Researcher: The target is a DUF3263 domain-containing protein from Actinomycetes: MLTPDDVAILDFEAAAPRSLGAKEEAIRRTLGLSPVRYYQRLNVLIDSADALAARPQLVRRLQRVRDQRSL

The starting minibinder is: MALTKAEKELKKILKKELPERTETADEFVDLVAQQREAGAKGKTRVEVEGDIVELEIKDGELKLKIKLGKNAKEALRQLIPQFVFSVGRKAQ

Predicted complex (target, then binder):
Amino acid sequence: MLTPDDVAILDFEAAAPRSLGAKEEAIRRTLGLSPVRYYQRLNVLIDSADALAARPQLVRRLQRVRDQRSL
Amino acid sequence: MALTKAEKELKKILKKELPERTETADEFVDLVAQQREAGAKGKTRVEVEGDIVELEIKDGELKLKIKLGKNAKEALRQLIPQFVFSVGRKAQ
């Protein structure tokens, strides 16, 4: 089951600005996280079955982006 | 944690080019060092209009390739999410 913080992270990622500077500022302002903590949480979160069930299109897209960057 | 020369160099560059994000620079470099000590393996490369930052962890060592000019801020901003997002998946 997703925590409220997990849902907030997924919903933020879905609506986030494309500009990285704006995104980093919004992460800090809205979620209270540094960029490092945000992407760490996001990476763990998108491997969970609960996240896939709750936001399947977002999670699959993020997994594809991550896998394309992996060796 | 004792940082290598490469990690100290990375921290200096991040703080110089992104001075408004010094806490982020500290957190990022600590994560890089943690991944190196944990035996992670991988390469993250960012290129923005001729500016290059490449981090490679292999065999317990960090290698940096850095060529920065007018796009240094953007290249370094991209480096952080690309590295952090990739390494969490590879960790057990």
């Amino acid at each position: 089951m997703l925590t409220p913080d997990d849902v907030a992270i997924l919903d933020f990622e879905a609506a986030a600005p494309r500009s990285l500077g704006a995104k980093e500022e919004a992460i800090r302002r809205t979620l209270g996280l540094s960029p490092v903590r945000y992407y760490q949480r996001l990476n763990v979160l998108i491997d969970s079955a609960d996240a896939l069930a709750a936001r399947p299109q977002l999670v699959r897209r993020l997994q594809r982006v991550r896998d394309q960057r992996s060796l | 944690m004792a940082l290598t020369k490469a990690e100290k160099e990375l921290k200096k560059i991040l703080k110089k080019e992104l001075p408004e994000r010094t806490e982020t620079a500290d957190e990022f470099v600590d994560l890089v060092a943690q991944q190196r000590e944990a035996g992670a393996k991988g390469k993250t490369r960012v290129e923005v209009e001729g500016d290059i930052v490449e981090l490679e962890i292999k065999d317990g060592e960090l290698k940096l390739k850095i060529k920065l000019g007018k796009n240094a801020k953007e290249a370094l901003r991209q480096l952080i999410p690309q590295f952090v997002f990739s390494v969490g998946r590879k960790a057990q």

What does the site look like?

Modeller: It is mostly helical. The binder's Phe85 rests against the target's Leu42, Asn43, Ile46, Leu62 and Arg66, and its Val84 against the target's Val36, Tyr39 and Gln40. The binder's Arg21, Glu27 and Arg89 form salt bridges with the target's Glu24, Arg37 and Asp67, respectively. All structures and outcomes here are computed, and none has been checked by experiment.

Researcher: Each trial mutates the template, the best binder so far. What happens with valine 84 to arginine, in the third helix?

Modeller: It is predicted to impair binding. Valine fits against the target's Val36, Tyr39 and Gln40, whereas arginine lies beside the target's Arg66 and the whole pose shifts. Lost nonpolar packing and charge repulsion are plausible causes. The template stays.

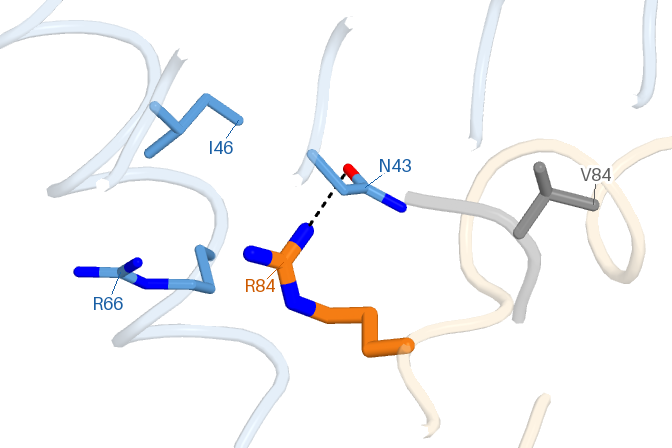
Valine 84 to arginine near the target's Asn43, Ile46 and Arg66, with the old binder overlaid on the new pose (old side chain gray, new orange, target blue). Dashes in these pictures mark polar contacts in a single prediction; the description keeps to bonds found in a majority of the models.

Researcher: What about serine 86 to tryptophan, in the loop after that helix?

Modeller: The calculation favors it, and it enters the template. Serine only grazes the target's Asn43 and Arg66, and tryptophan makes no lasting contact, so the benefit seems indirect. The binder's Arg77 gains packing on the target's Leu20 and Gly21, and the binder's Phe28 on the target's Val36, though some contacts of binder Phe85 are lost.

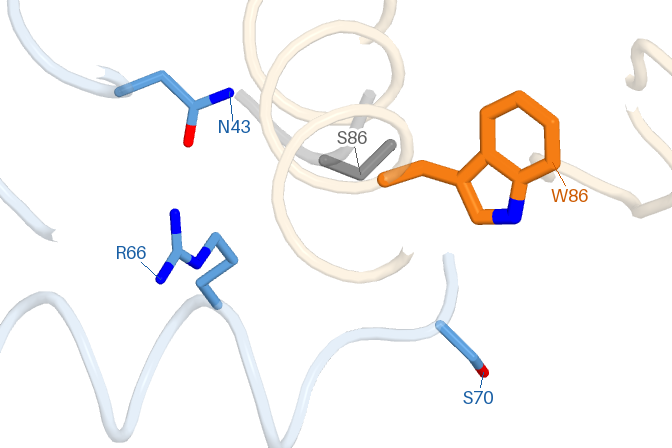
Serine 86 to tryptophan, with the target's Asn43, Arg66 and Ser70.

Researcher: And glutamate 27 to phenylalanine, in the second helix, with phenylalanine 85 to tyrosine, in the loop?

Modeller: The pair is computed to be strongly unfavorable and is dropped. The model cannot place this binder reliably. Phenylalanine cannot keep glutamate's hydrogen bond to the target's Ser34 or salt bridge to its Arg37, and tyrosine adds a hydroxyl to a ring that lay against the target's Tyr39 and Ile46. Either could be responsible.

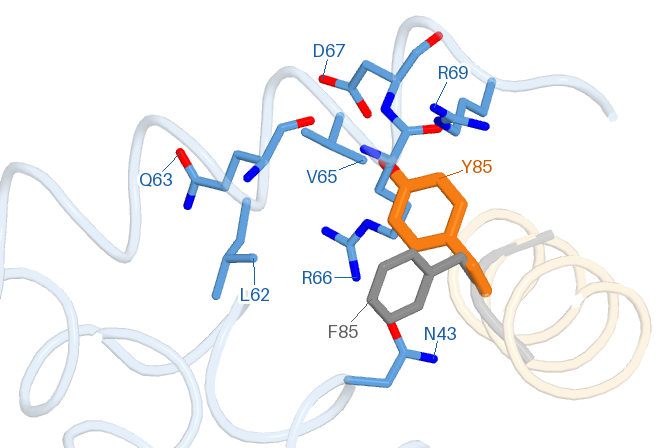
Phenylalanine 85 to tyrosine, overlaid on the earlier design's pose, with target residues including Asn43, Leu62 and Arg66.

Researcher: How does glycine 39 to arginine fare, in another loop?

Modeller: That variant is less likely to bind, by the model, so glycine stays. Neither residue has a stable contact with the target, leaving the result unexplained.

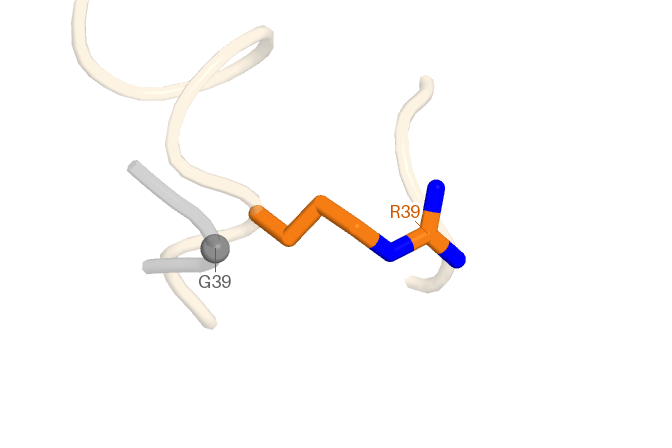
Glycine 39 to arginine, with no target residue near enough to draw.

Researcher: What about glycine 42 to leucine, in the first strand?

Modeller: It is predicted to be deleterious and is not kept. Neither residue engages the target, yet the binder's Val84 loses a backbone hydrogen bond to the target's Asn43, and the binder's Glu27 packs less on the target's Arg37. Added bulk may disturb the binder's own fold.

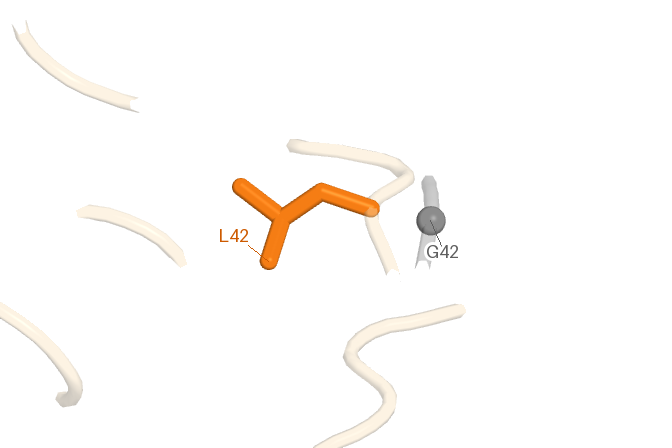
Glycine 42 to leucine, with no target residue close by.

Researcher: And tryptophan 86 to methionine?

Modeller: The calculation disfavors it, so tryptophan remains. Methionine does reach the target's Val65, Arg66 and Arg69, but the binder's Phe28 loses the target's Val36, and the binder's Arg77 loses the target's Leu20. Local gains apparently need not offset losses elsewhere.

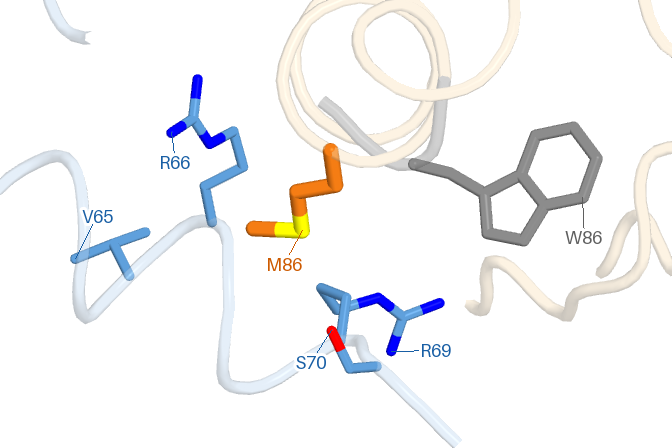
Tryptophan 86 to methionine, with the target's Val65, Arg66, Arg69 and Ser70.

Researcher: Further along that loop, what does arginine 89 to methionine do?

Modeller: It is computed to be unfavorable, and the template is unchanged. Here arginine hydrogen-bonds to the backbone of the target's Arg66 and lies against that residue and the target's Ser70. Methionine has no side-chain donor and holds no contact, which probably explains the loss.

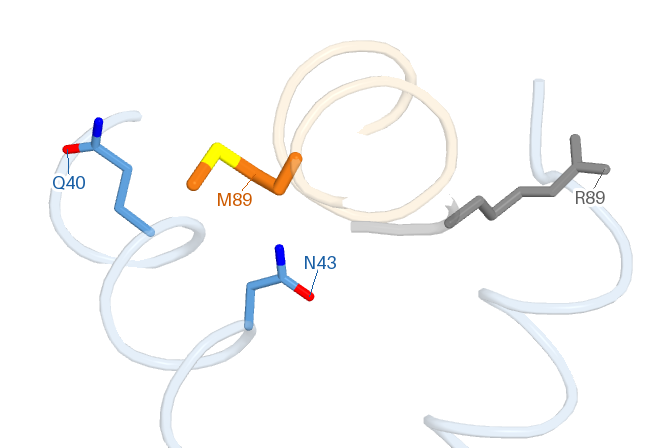
Arginine 89 to methionine near the target's Gln40 and Asn43, with the old binder overlaid on the new pose.

Researcher: Suppose proline 81 to alanine, in the third helix, comes together with tryptophan 86 to methionine?

Modeller: Together they are predicted to improve binding, and both join the template. Alanine lies against the target's Tyr39, as proline did, and methionine touches the target's Arg69. The binder's Phe85 regains the target's Leu62 and a backbone hydrogen bond to the target's Asn43, but that also happens with methionine alone. Since methionine alone is disfavored, alanine makes the difference in this pairing, perhaps by restoring the backbone hydrogen bond that proline denies a helix.

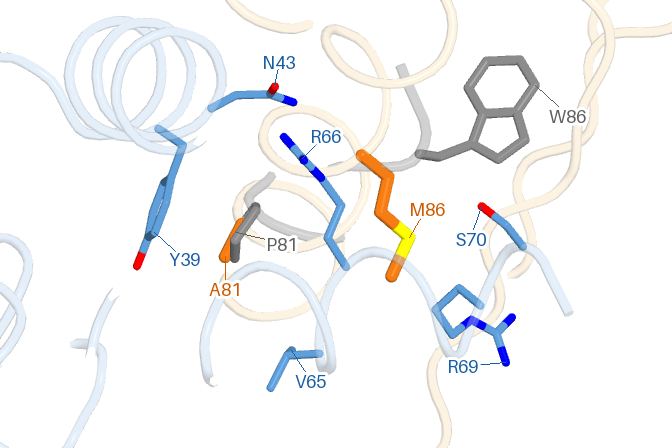
Proline 81 to alanine and tryptophan 86 to methionine, with target residues including Tyr39, Asn43 and Arg69.

Researcher: In the same helix, what about arginine 77 to lysine?

Modeller: The calculation strongly disfavors it, so arginine stays. Arginine lies across the target's Leu20, Gly21 and Glu24, forming a salt bridge with the last. Lysine keeps only some packing on that glutamate. Charge alone seems insufficient without arginine's reach and flat guanidinium group.

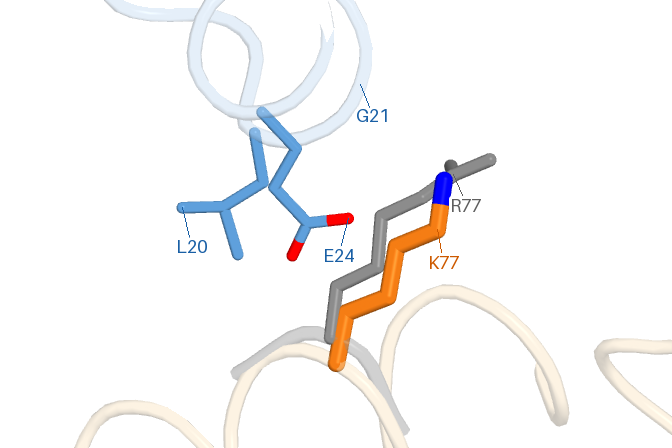
Arginine 77 to lysine, with the target's Leu20, Gly21 and Glu24.

Researcher: And arginine 21 to leucine, in a loop?

Modeller: This is predicted to be beneficial and is carried forward. The binder gives up a salt bridge to the target's Glu24, and leucine merely brushes that residue and the target's Pro35. The contacts do not explain the gain, though the bridge may be dispensable because the binder's Arg77 pairs with the same glutamate.

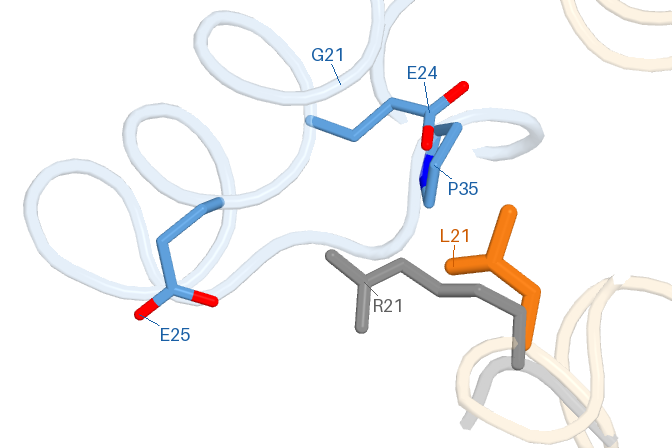
Arginine 21 to leucine, with the target's Gly21, Glu24, Glu25 and Pro35.

Researcher: What does glutamine 34 to glutamate do, in the second helix?

Modeller: It is predicted to be neutral, and glutamine is retained. Neither side chain settles against the target, so the added charge presumably matters little.

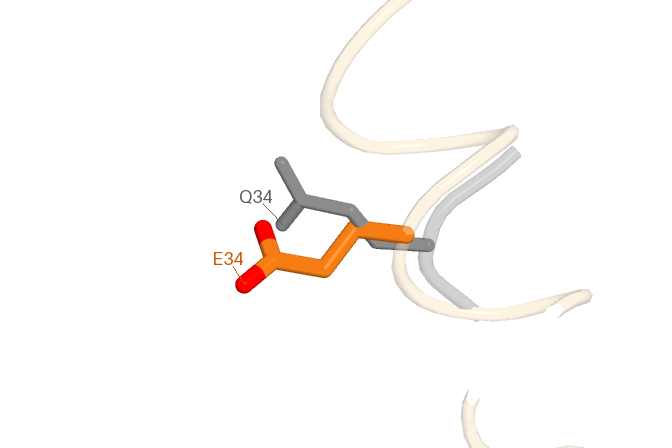
Glutamine 34 to glutamate, with no target residue in drawing range.

Researcher: How about methionine 86 to glutamate?

Modeller: Predicted binding is about the same, so the template keeps methionine. Packing on the target's Arg69 disappears, while the binder's Phe85 picks up the target's Tyr39. Glutamate only skims the target's Arg66 and forms no salt bridge, despite the opposite charges.

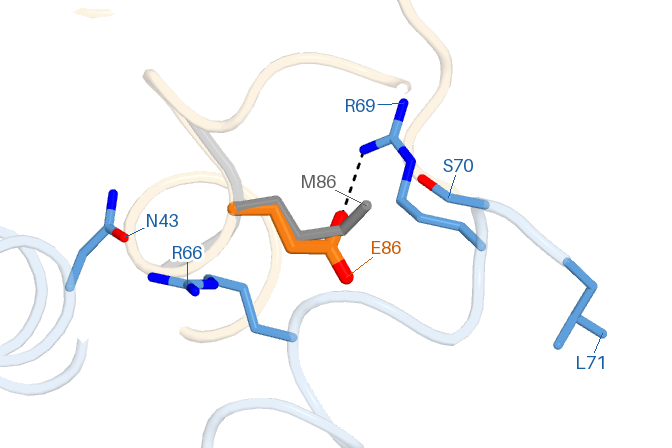
Methionine 86 to glutamate, with target residues including Arg66, Arg69 and Ser70.

Researcher: What about two loop mutations, leucine 21 to valine and valine 87 to alanine?

Modeller: That design is less likely to bind, by the model, and neither is kept. Binder position 21 trades faint contact with the target's Glu24 and Pro35 for faint contact with its Arg28. Binder position 87 grazes the target's Asn43 either way. These small changes identify neither a cause nor the mutation responsible.

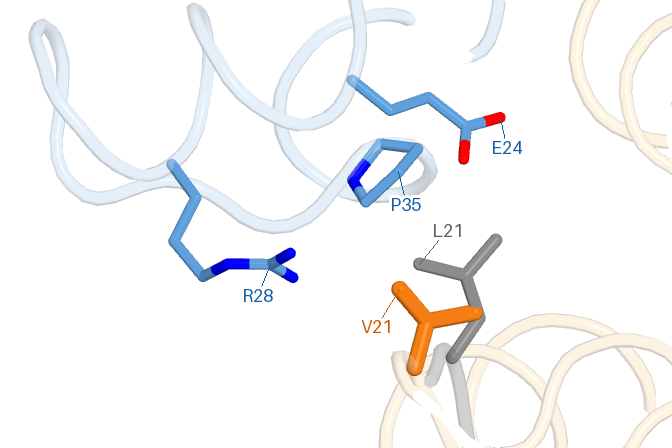
Leucine 21 to valine, with the target's Glu24, Arg28 and Pro35.

Researcher: And lysine 41 to arginine, just before the first strand?

Modeller: The calculation finds no real difference, and lysine stays. The charge is conserved, and neither residue maintains contact with the target.

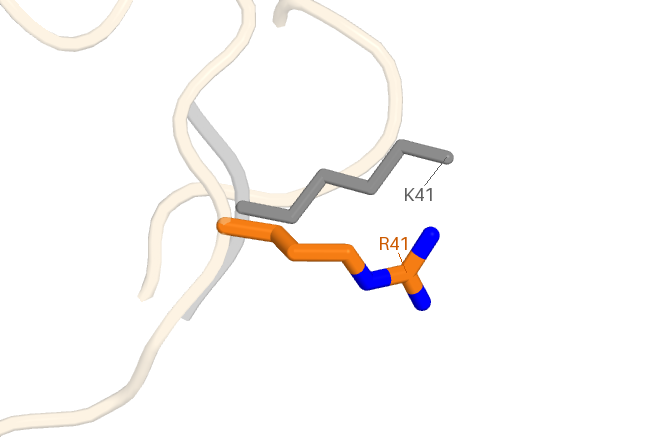
Lysine 41 to arginine, with no target residue nearby to show.

Researcher: What happens with methionine 86 to alanine?

Modeller: It is computed to be favorable and joins the template. Methionine's packing on the target's Arg69 gives way to light touches on the target's Asn43, Arg66, Arg69, Ser70 and Leu71, and the binder's Phe85 gains the target's Tyr39. Alanine may let the loop settle, but size is no simple rule, given tryptophan's earlier advantage over serine. Nor is the tyrosine contact enough, since glutamate also produces it.

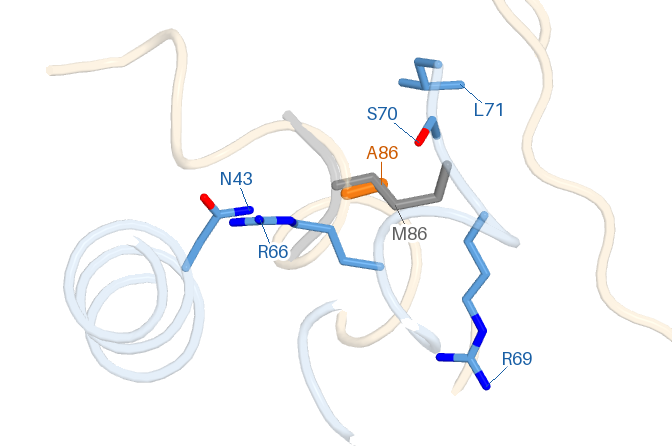
Methionine 86 to alanine, with the target's Asn43, Arg66, Arg69, Ser70 and Leu71.

Researcher: How does arginine 89 to lysine fare?

Modeller: It is predicted to be neutral, so arginine remains. In this template arginine only brushes the target's Asn43 and Asp47, and lysine brushes the same asparagine. The earlier hydrogen bond is already absent, so there seems little to lose.

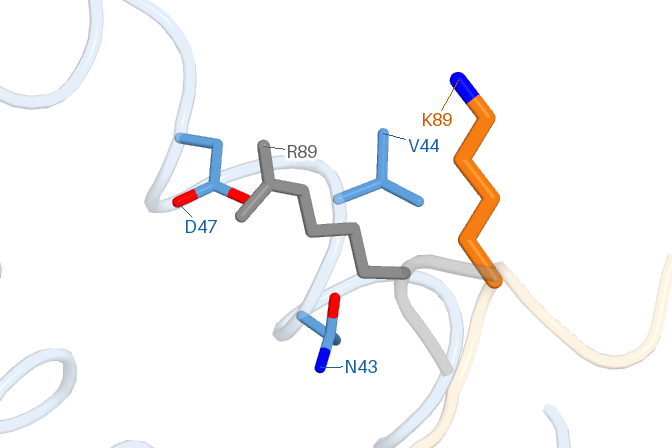
Arginine 89 to lysine, with the target's Asn43, Val44 and Asp47.

Researcher: What about glycine 42 to alanine with phenylalanine 85 to valine?

Modeller: They are predicted to impair binding severely and are discarded. Valine keeps the target's Tyr39 and Arg66 but loses its Leu42, Asn43, Ile46 and Leu62, suggesting an underfilled hydrophobic pocket. Alanine loses glycine's faint touch on the target's Leu71. The pocket is the likelier cause, but this trial cannot separate them.

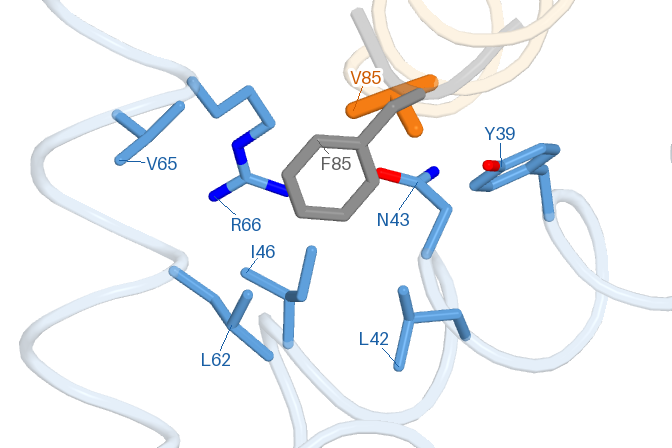
Phenylalanine 85 to valine, with target residues including Tyr39, Leu42, Ile46 and Leu62.

Researcher: And valine 87 to proline?

Modeller: The calculation favors it, and it is kept. Valine touches the target's Leu71, whereas proline sits against its Arg66, Asp67 and Ser70. The binder's Ala81 and Phe85 gain backbone hydrogen bonds to the target's Arg69, and the binder's Val84 replaces Phe85 in bonding to the target's Asn43. Proline may stiffen the loop in a suitable shape.

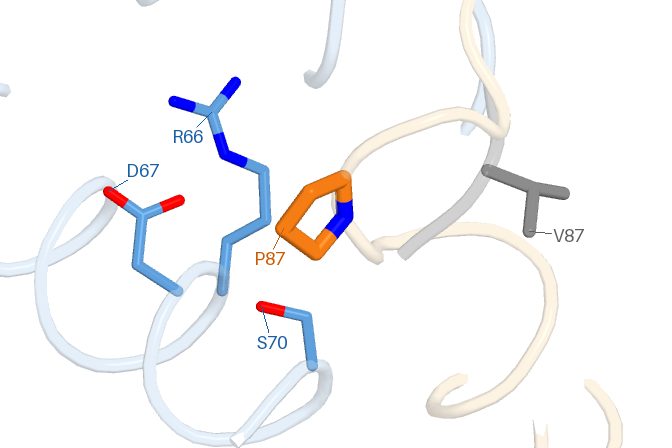
Valine 87 to proline near the target's Arg66, Asp67 and Ser70, with the old binder overlaid on the new pose.

Researcher: Which design is best overall?

Modeller: That one, carrying Leu21, Ala81, Ala86 and Pro87. It is far more likely to bind than the start, by the model, and its interface is confidently predicted.

Its sequence is: MALTKAEKELKKILKKELPELTETADEFVDLVAQQREAGAKGKTRVEVEGDIVELEIKDGELKLKIKLGKNAKEALRQLIAQFVFAPGRKAQ

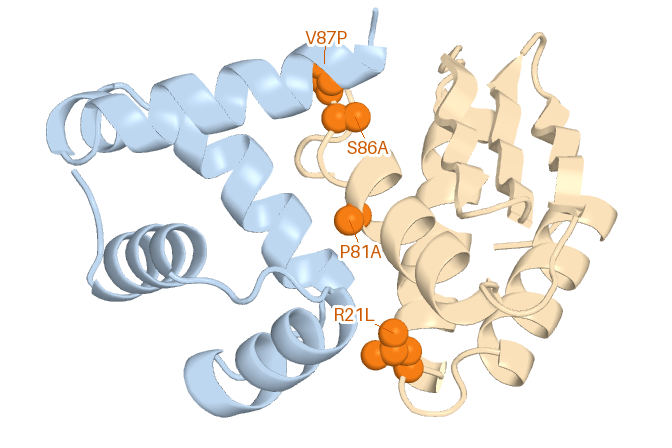
The whole final complex, with the target pale blue, the binder pale orange and side chains differing from the start as orange spheres.

Researcher: So what does this target want from a binder?

Modeller: The predictions favor keeping the binder's Phe85 in the pocket around the target's Leu42, Ile46 and Leu62, with the binder's nonpolar Ala81 and Val84 against the target's Tyr39. They favor arginine at binder position 77, spanning the target's Leu20 to Glu24. The binder's Glu27 holds the target's Ser34 and Arg37, although its value, like that of Phe85, is never isolated.

In the binder's loops, they favor Leu21, Ala86 and Pro87, with backbone hydrogen bonds from the region around position 85 to the target's Asn43 and Arg69. They disfavor arginine at binder position 84, lysine at 77, methionine at 89 and bulky replacements for the binder's Gly39 and Gly42.